# A nanobody against an Armatimonadota AhpC/TSA domain protein

The starting design is a 119-residue nanobody that sits across helices and loops of its target, mainly through CDR2 and CDR3. The target is an alkyl hydroperoxide reductase subunit C/thiol specific antioxidant domain-containing protein from unclassified Armatimonadota. All structures and binding effects here are computed, not measured, and may be mistaken.

Target sequence: MRVIGVLIGSVFAYLTYNVVTLANTRGKVDPSLDFSKPRHPVTAEMAEEVKKLNLKTAKLFKLPDARGKVTNIGGAGPKPQFIYSVKKGCPCSFDAEPLMHALYKHFDGKIEFVAVTDADQKDALKWESDLRVPYSVVSNPKVEVMQEYQFPASVYCHLVDTRGVIVKRWAGYSRSYLAEMNAEMAKLLKQPVRPFDSLYAPEANTSGCSYEGYKPEFVTPN

Starting nanobody: QVQLQESGGGLVQAGGSLRLSCAASGIDSIIFPMAWYRQTPGKQRERIAIIRFGGNIDYVDSVKGRFTISRDDAKNTMYLQMNSLIPEDTAVYYCNLLALVGDDPVTFWGRGTQVTVSS

Computed backbone of the complex, before any changes:
Amino acid sequence: MRVIGVLIGSVFAYLTYNVVTLANTRGKVDPSLDFSKPRHPVTAEMAEEVKKLNLKTAKLFKLPDARGKVTNIGGAGPKPQFIYSVKKGCPCSFDAEPLMHALYKHFDGKIEFVAVTDADQKDALKWESDLRVPYSVVSNPKVEVMQEYQFPASVYCHLVDTRGVIVKRWAGYSRSYLAEMNAEMAKLLKQPVRPFDSLYAPEANTSGCSYEGYKPEFVTPN
Amino acid sequence: QVQLQESGGGLVQAGGSLRLSCAASGIDSIIFPMAWYRQTPGKQRERIAIIRFGGNIDYVDSVKGRFTISRDDAKNTMYLQMNSLIPEDTAVYYCNLLALVGDDPVTFWGRGTQVTVSS
């Protein structure tokens, strides 16, 4: 029997430890730990890049999830798919998870959600278990999925229809981005838009932490 | 059963300070976001401060610089330090949080505490 309090306590203690420990370093507070502002804002350039992306379809990956079950990421399938990236130790990734969880439940599993992490299999399983993620968490330490989908940082995401076509992409999350996700998902399911409570989402558009293995594509001038 | 109890409200003169507390009980899951709302008669509840699971904090402009949200994880208690109070801050203040009930995220509200700022 696993006590829910033990799992919740572990995640809680982890976040508390990081905040308290860093706040107690001798006056040298890392600005990235100032939780009063978005640590990684979505810039105008980032927002334009995801709009102008020339990637029309989500290439299919068949990879084991954190529990060893082969999971389709992208490609055609029986349900539309929402694919987003997370990074172990990233506060923005932790904050995104309960919002993505709520959005998943809002559609009663009719949209398949997949989280892709740069963590190894063991840490991907810990992420899934500690946060009680109700859908697949896929380990991708070489960031091949993020590279193909052009996710340079965590909490990038895109919505894929049943034909494998990318309907829309986001460089992060916010109250307004979650409202867009809700509307696009309802549209794919041919359902009226139902209100989604995003009051816990950040007001400013918020992205995550960069992936070290990600290599931006450079266009050589002609 | 999750219950939220606010305390620390009362009457204070303009320019004064108050510290509100929100004690959470019956929690079987880690609190994701926690927030303070306020409501004046005839208006909708307004979220004025939020502290998220990963530590991200937002304030509405009207309280920024004057109010500070914080939490004490060992006591399952959230605080709102309210400085430089003005009569416009008079309202019922509510604690709010998102928690898992089973596998479902569910929001919970406190009963509220009155803050009255006299001129």

Numbering is sequential along each chain, not by an antibody scheme. The target's Tyr200 lies among binder residues Pro33, Ile50, Leu98 and Thr107 and hydrogen-bonds to binder Asn96. In CDR2, Arg52 bonds to the backbone of the same target loop, while the backbone of Phe53 and Gly54 engages target Asp95. Binder Phe32 rests on target Pro98, and CDR3 reaches target His101, Lys105 and Arg132.

## The rim of the site and the edge of the tyrosine pocket

With p.Asp28Asn in CDR1, affinity is predicted to fall below that of the starting design. Binder Asp28 has no persistent partner, and the variant cannot be placed reliably on the target, so the contacts leave this result unexplained.

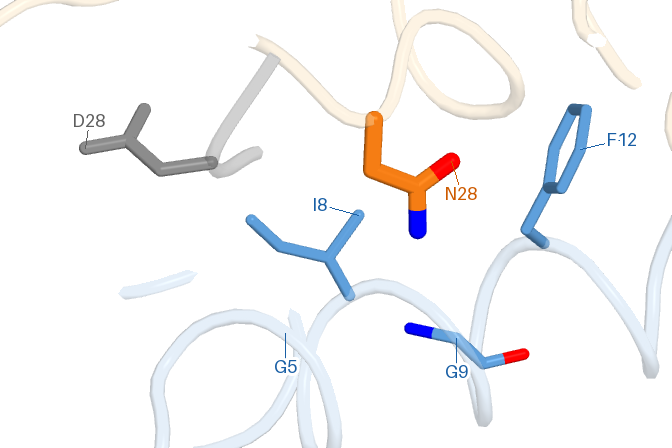
The p.Asp28Asn variant is overlaid on the earlier pose near target Ile8 and Phe12, with the old side chain gray, the new one orange and target residues blue. Each close-up shows one of several predicted models, with close polar atoms joined by dashes; some don't hold up in repeat predictions, and the text doesn't count them.

Modelled binding by the p.Gly55Lys candidate trails that of the running best, still the starting design. This CDR2 glycine only grazes target Phe35 and Asp95, and with lysine no dependable pose emerges. The loop may need glycine's small size or backbone freedom here.

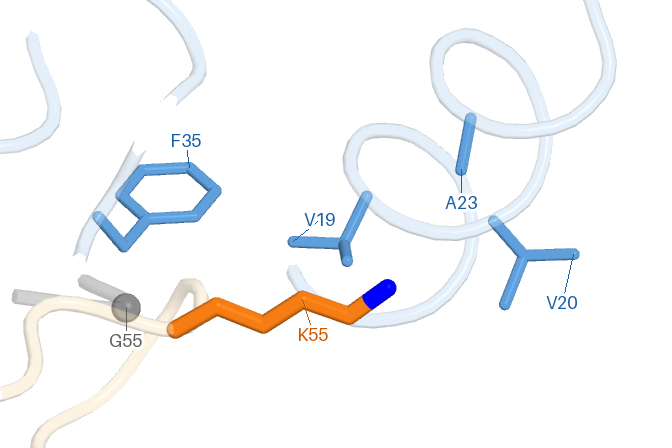
The p.Gly55Lys variant is overlaid on the earlier pose, with target Val19, Val20, Ala23 and Phe35.

With p.Thr107Ser in place, predicted binding is weaker than for the running best. Thr107 in CDR3 leans on target Tyr200, whereas the serine variant has no well-defined placement. Serine keeps the hydroxyl but lacks the methyl group, which suggests that this bit of nonpolar surface matters.

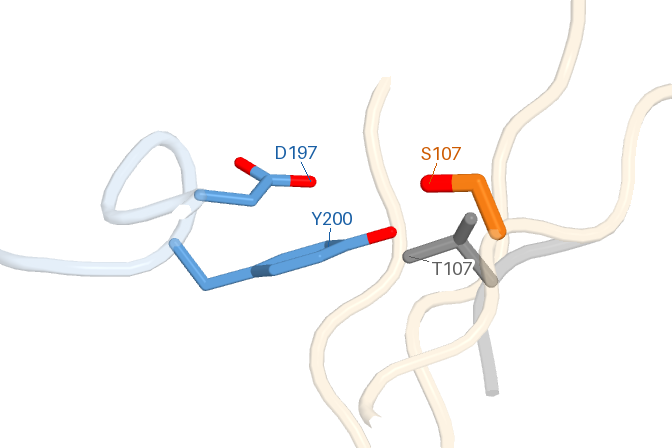
The p.Thr107Ser variant is overlaid on the earlier pose beside target Asp197 and Tyr200.

## The target's Pro202 loop and Pro98 helix

With p.Ser29Gly and p.Asp58Glu, the modelled complex seems more tightly bound, and this candidate becomes the running best. Binder position 29 has no lasting contact before or after. In CDR2, Asp58 only skims target Pro202 and Glu203; in the shifted pose, Glu58 lies against both and hydrogen-bonds to the Glu203 backbone. The extra methylene plausibly supplies the reach, although neither mutation is tested alone.

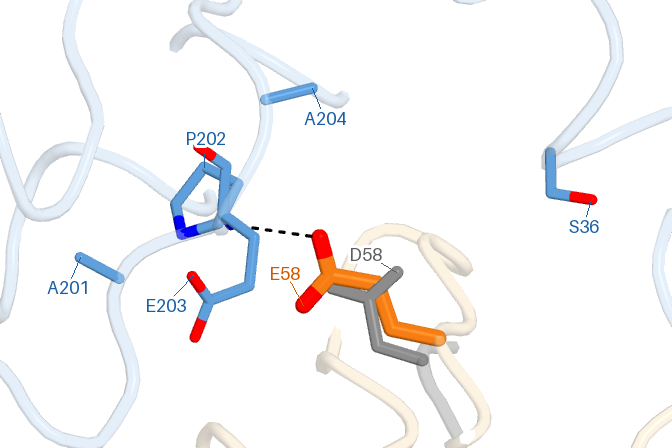
The p.Asp58Glu site is shown with target Ser36 and the loop from Ala201 to Ala204.

For p.Phe32Met with p.Pro105Phe, computed binding is much higher, and both are carried forward. The pose moves, and CDR1 residue 32 keeps target Pro98 while exchanging Leu131 for Phe94. In CDR3, Pro105 meets target His101 and Ala102, whereas Phe105 covers Pro98 and His101. A flexible methionine and a broad aromatic ring may enclose the target's Pro98 more snugly, but the credit belongs to the pair.

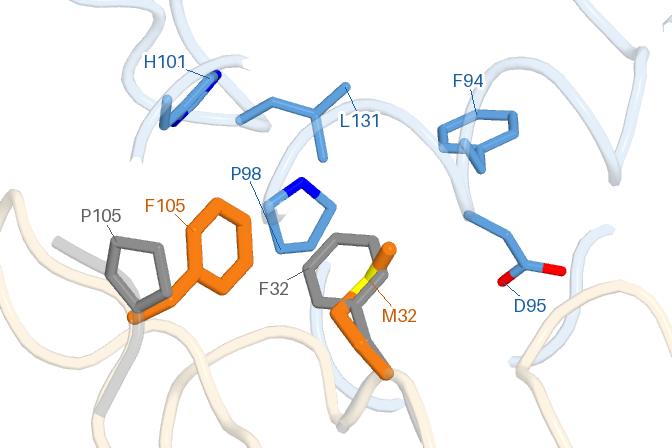
The p.Phe32Met and p.Pro105Phe sites appear with target Phe94, Pro98, His101 and Leu131, the old binder overlaid on the new pose.

The next candidate carries p.Glu58Gln and p.Leu98Met, and the predicted verdict is destabilizing for binding. Binder Met98 touches target Pro98 and Tyr200, as the leucine does. Binder Gln58, however, gives up target Pro202 and the bond to the Glu203 backbone, merely brushing Phe35 in an altered pose. A carboxylate may hold that backbone better than an amide, though the methionine could also contribute.

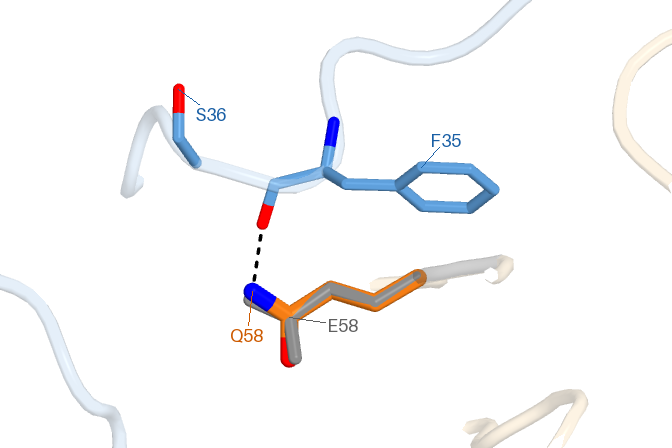
The p.Glu58Gln site appears with target Phe35 and Ser36, the old binder overlaid on the new pose.

## CDR1 and the nonpolar centre

Given p.Gly29Glu and p.Ile31Glu, affinity is expected to decrease. Neither original residue has a steady partner, and of the two glutamates only Glu31 even grazes the target, at Gly5, Tyr17 and Arg26. As the binder moves, its Arg47 gains a bond to the target's Ala201 backbone and its Phe53 gains packing on target Asp95 and Pro98. Meanwhile binder Met32 leaves target Phe94 and Pro98, and binder Leu100 leaves target Leu131. The added charges may therefore act indirectly, by disturbing nonpolar packing.

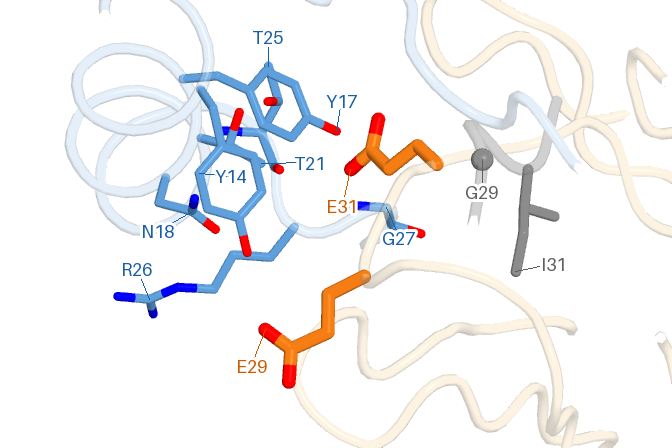
The p.Gly29Glu and p.Ile31Glu sites appear with target Tyr17, Thr21 and Arg26, the old binder overlaid on the new pose.

Predicted binding by the candidate with p.Ile50Leu and p.Phe105Val falls far behind the running best. Binder Leu50 still meets target Tyr200, but Val105 keeps only target His101 and loses Pro98. In the changed pose, the backbone of binder Asp103 gains a bond to target His101, while binder Phe53 and Gly54 lose theirs to target Asp95, and binder Thr107 loses its bond to target Tyr200. Valine is probably too short to span the patch, though leucine's different branching may share the blame.

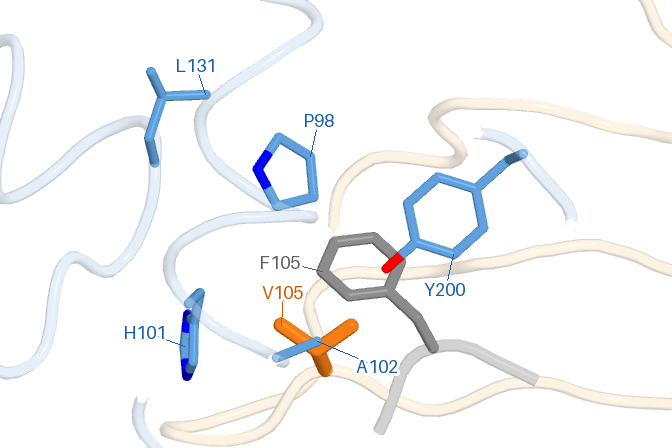
The p.Phe105Val site is shown with target Pro98, His101, Ala102, Leu131 and Tyr200.

With p.Phe53Trp and p.Phe105Leu in place, computed binding is much weaker than for the running best. Binder Phe53 nestles against target Leu33 and Phe94, its backbone bonded to Asp95; the tryptophan ends up at target Asp130 and Leu131 instead. Binder Leu105 retains target Pro98 but trades His101 for Ala102. The rearrangement also costs contacts made by binder Met32, Leu100 and Thr107. The indole may be too bulky for the original site, but its effect is not isolated.

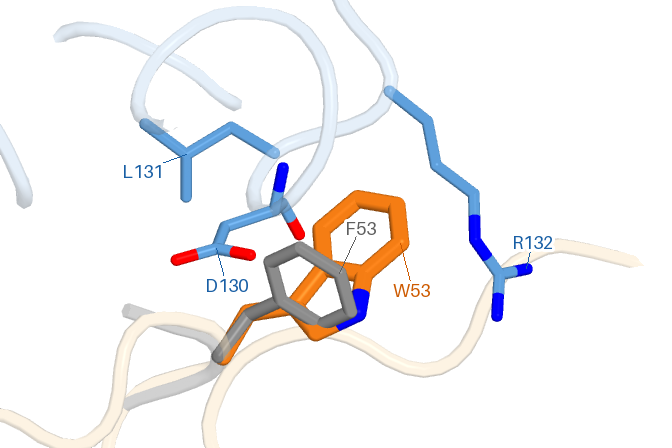
The p.Phe53Trp site appears with target Asp130, Leu131 and Arg132, the old binder overlaid on the new pose.

## CDR2 against target Asp95 and Tyr200

With p.Ile30Phe and p.Gly54Lys, the predicted complex seems more loosely bound. Binder residue 30 goes from brushing target Asp130 to resting on it and on Phe94. Binder Lys54, in a shifted pose, lies on target Pro91, and its backbone bonds to target Arg39 in place of Asp95. The new contacts apparently do not make up for what the move disrupts.

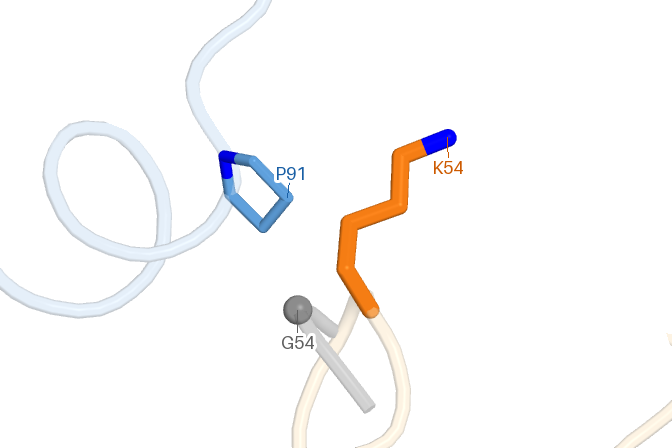
The p.Gly54Lys site appears beside target Pro91, the old binder overlaid on the new pose.

For p.Phe53Met with p.Leu100Lys, modelled binding is much lower. The binder repositions, and its Met53 keeps target Phe94 but loses Leu33 and the bond to Asp95. Binder Leu100 lies against target Leu131 and Arg132; lysine hydrogen-bonds to both backbones but packs only against the arginine. Each site gives up nonpolar contact, and either could be responsible.

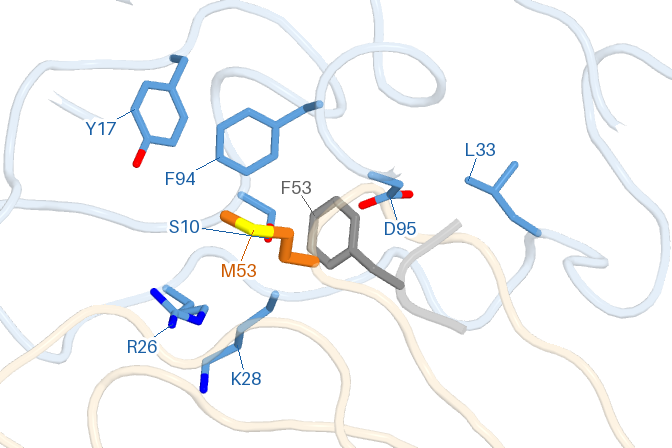
The p.Phe53Met site is shown with target Arg26, Leu33, Phe94 and Asp95.

For the single mutation p.Ile50His, the computed verdict is strongly destabilizing for binding. Both side chains touch target Tyr200, although the pose changes, so that contact alone does not explain the drop. A flat, polar imidazole probably lines this pocket less well than isoleucine. The earlier leucine candidate is also consistent with a need for isoleucine's particular shape.

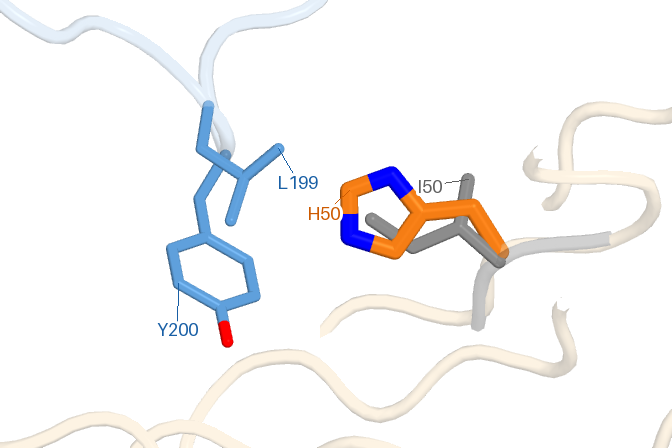
The p.Ile50His site appears with target Leu199 and Tyr200, the old binder overlaid on the new pose.

With p.Phe53Leu alone, affinity is predicted to decrease. The leucine preserves packing on target Phe94 and the backbone bond to Asp95, but no longer reaches target Leu33 as the pose adjusts. Together with the tryptophan and methionine candidates, this suggests that hydrophobicity is not enough, and that the site suits the size and shape of a phenyl ring.

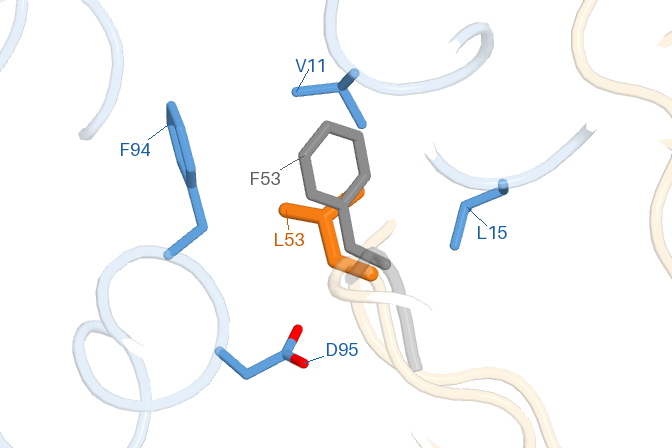
The p.Phe53Leu site appears with target Val11, Leu15, Phe94 and Asp95, the old binder overlaid on the new pose.

Modelled binding by the p.Gly54Ser candidate far surpasses that of the running best, which it replaces. Glycine offers target Asp95 only a backbone hydrogen bond. Serine keeps this, adds one from its side chain, and fits against target Pro91 and Cys92. As the pose resettles, binder Ile30 meets target Val29, and framework Arg47 gains a bond to the target's Ala201 backbone and a salt bridge with Glu203. A small hydroxyl seems able to reinforce the hold on the carboxylate without crowding it.

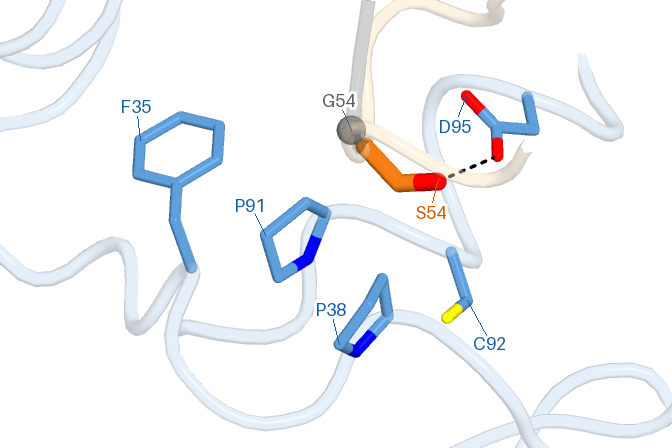
The p.Gly54Ser site appears with target Pro91, Cys92 and Asp95, the old binder overlaid on the new pose.

With p.Arg52Tyr and p.Ser54Lys in place, predicted binding is weaker than for the running best. Binder Tyr52 preserves much of the arginine's role and adds packing on target Tyr200, but drops the bond to the Ala201 backbone. Binder Lys54 keeps only target Pro91, losing Cys92 and Asp95. The shifted pose brings binder Asn56 and Tyr59 to target Arg39 and Phe35, respectively, but breaks links to target Val29, Glu203 and Arg26. Both Lys54 candidates lose that position's bonding to Asp95, hinting that lysine is too long, though it is never tested alone.

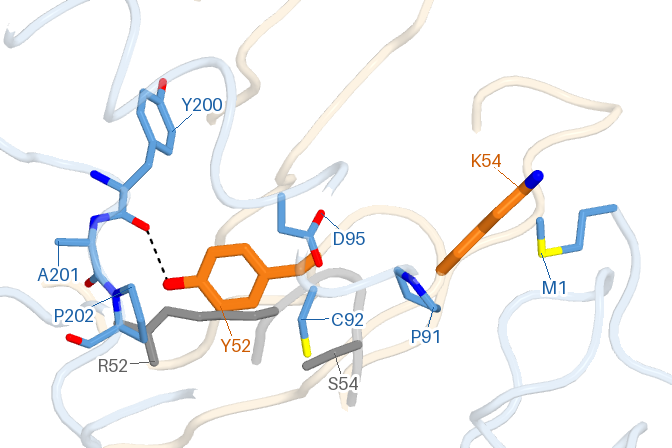
The p.Arg52Tyr and p.Ser54Lys sites are shown with target Pro91, Cys92, Asp95, Tyr200, Ala201 and Pro202.

## The whole interface

The best design overall carries p.Ser29Gly, p.Phe32Met, p.Gly54Ser, p.Asp58Glu and p.Pro105Phe. It is predicted to bind far better than the start, with a confidently modelled interface.

Final nanobody: QVQLQESGGGLVQAGGSLRLSCAASGIDGIIMPMAWYRQTPGKQRERIAIIRFSGNIEYVDSVKGRFTISRDDAKNTMYLQMNSLIPEDTAVYYCNLLALVGDDFVTFWGRGTQVTVSS

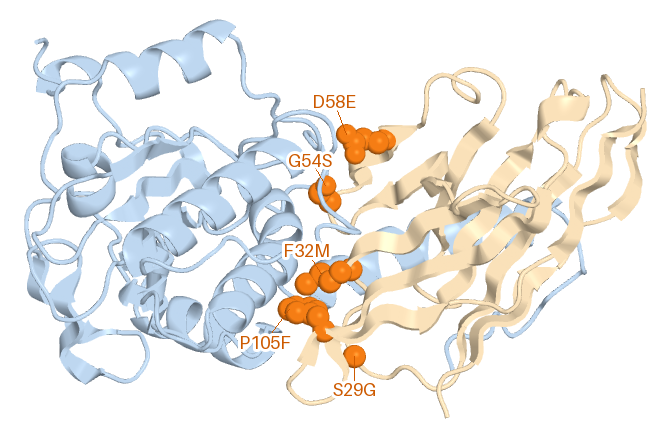
The whole final complex shows the target in pale blue and the binder in pale orange, with side chains that differ from the start as orange spheres.

The predictions favor a binder that encloses target Tyr200, with isoleucine at 50, threonine at 107, and support from its Pro33, Asn96 and Leu98. Along the same target loop, they favor arginines at binder positions 47 and 52 and a glutamate at 58, all bonding to backbone. At target Asp95, the preferred arrangement is phenylalanine at 53, reaching target Leu33 and Phe94, followed by a small hydrogen-bond donor, serine, at 54.

Over target Pro98, the favored pair is methionine at 32 and phenylalanine at 105. Nearby, binder Leu100 covers target Leu131, and binder Asp103 and Asp104 pair with target Arg132 and Lys105. Single mutations argue against asparagine at 28, histidine at 50, leucine at 53, lysine at 55 and serine at 107. On the weaker evidence of paired mutations, the predictions also disfavor glutamates at 29 and 31, lysine at 54 and smaller aliphatic side chains at 105.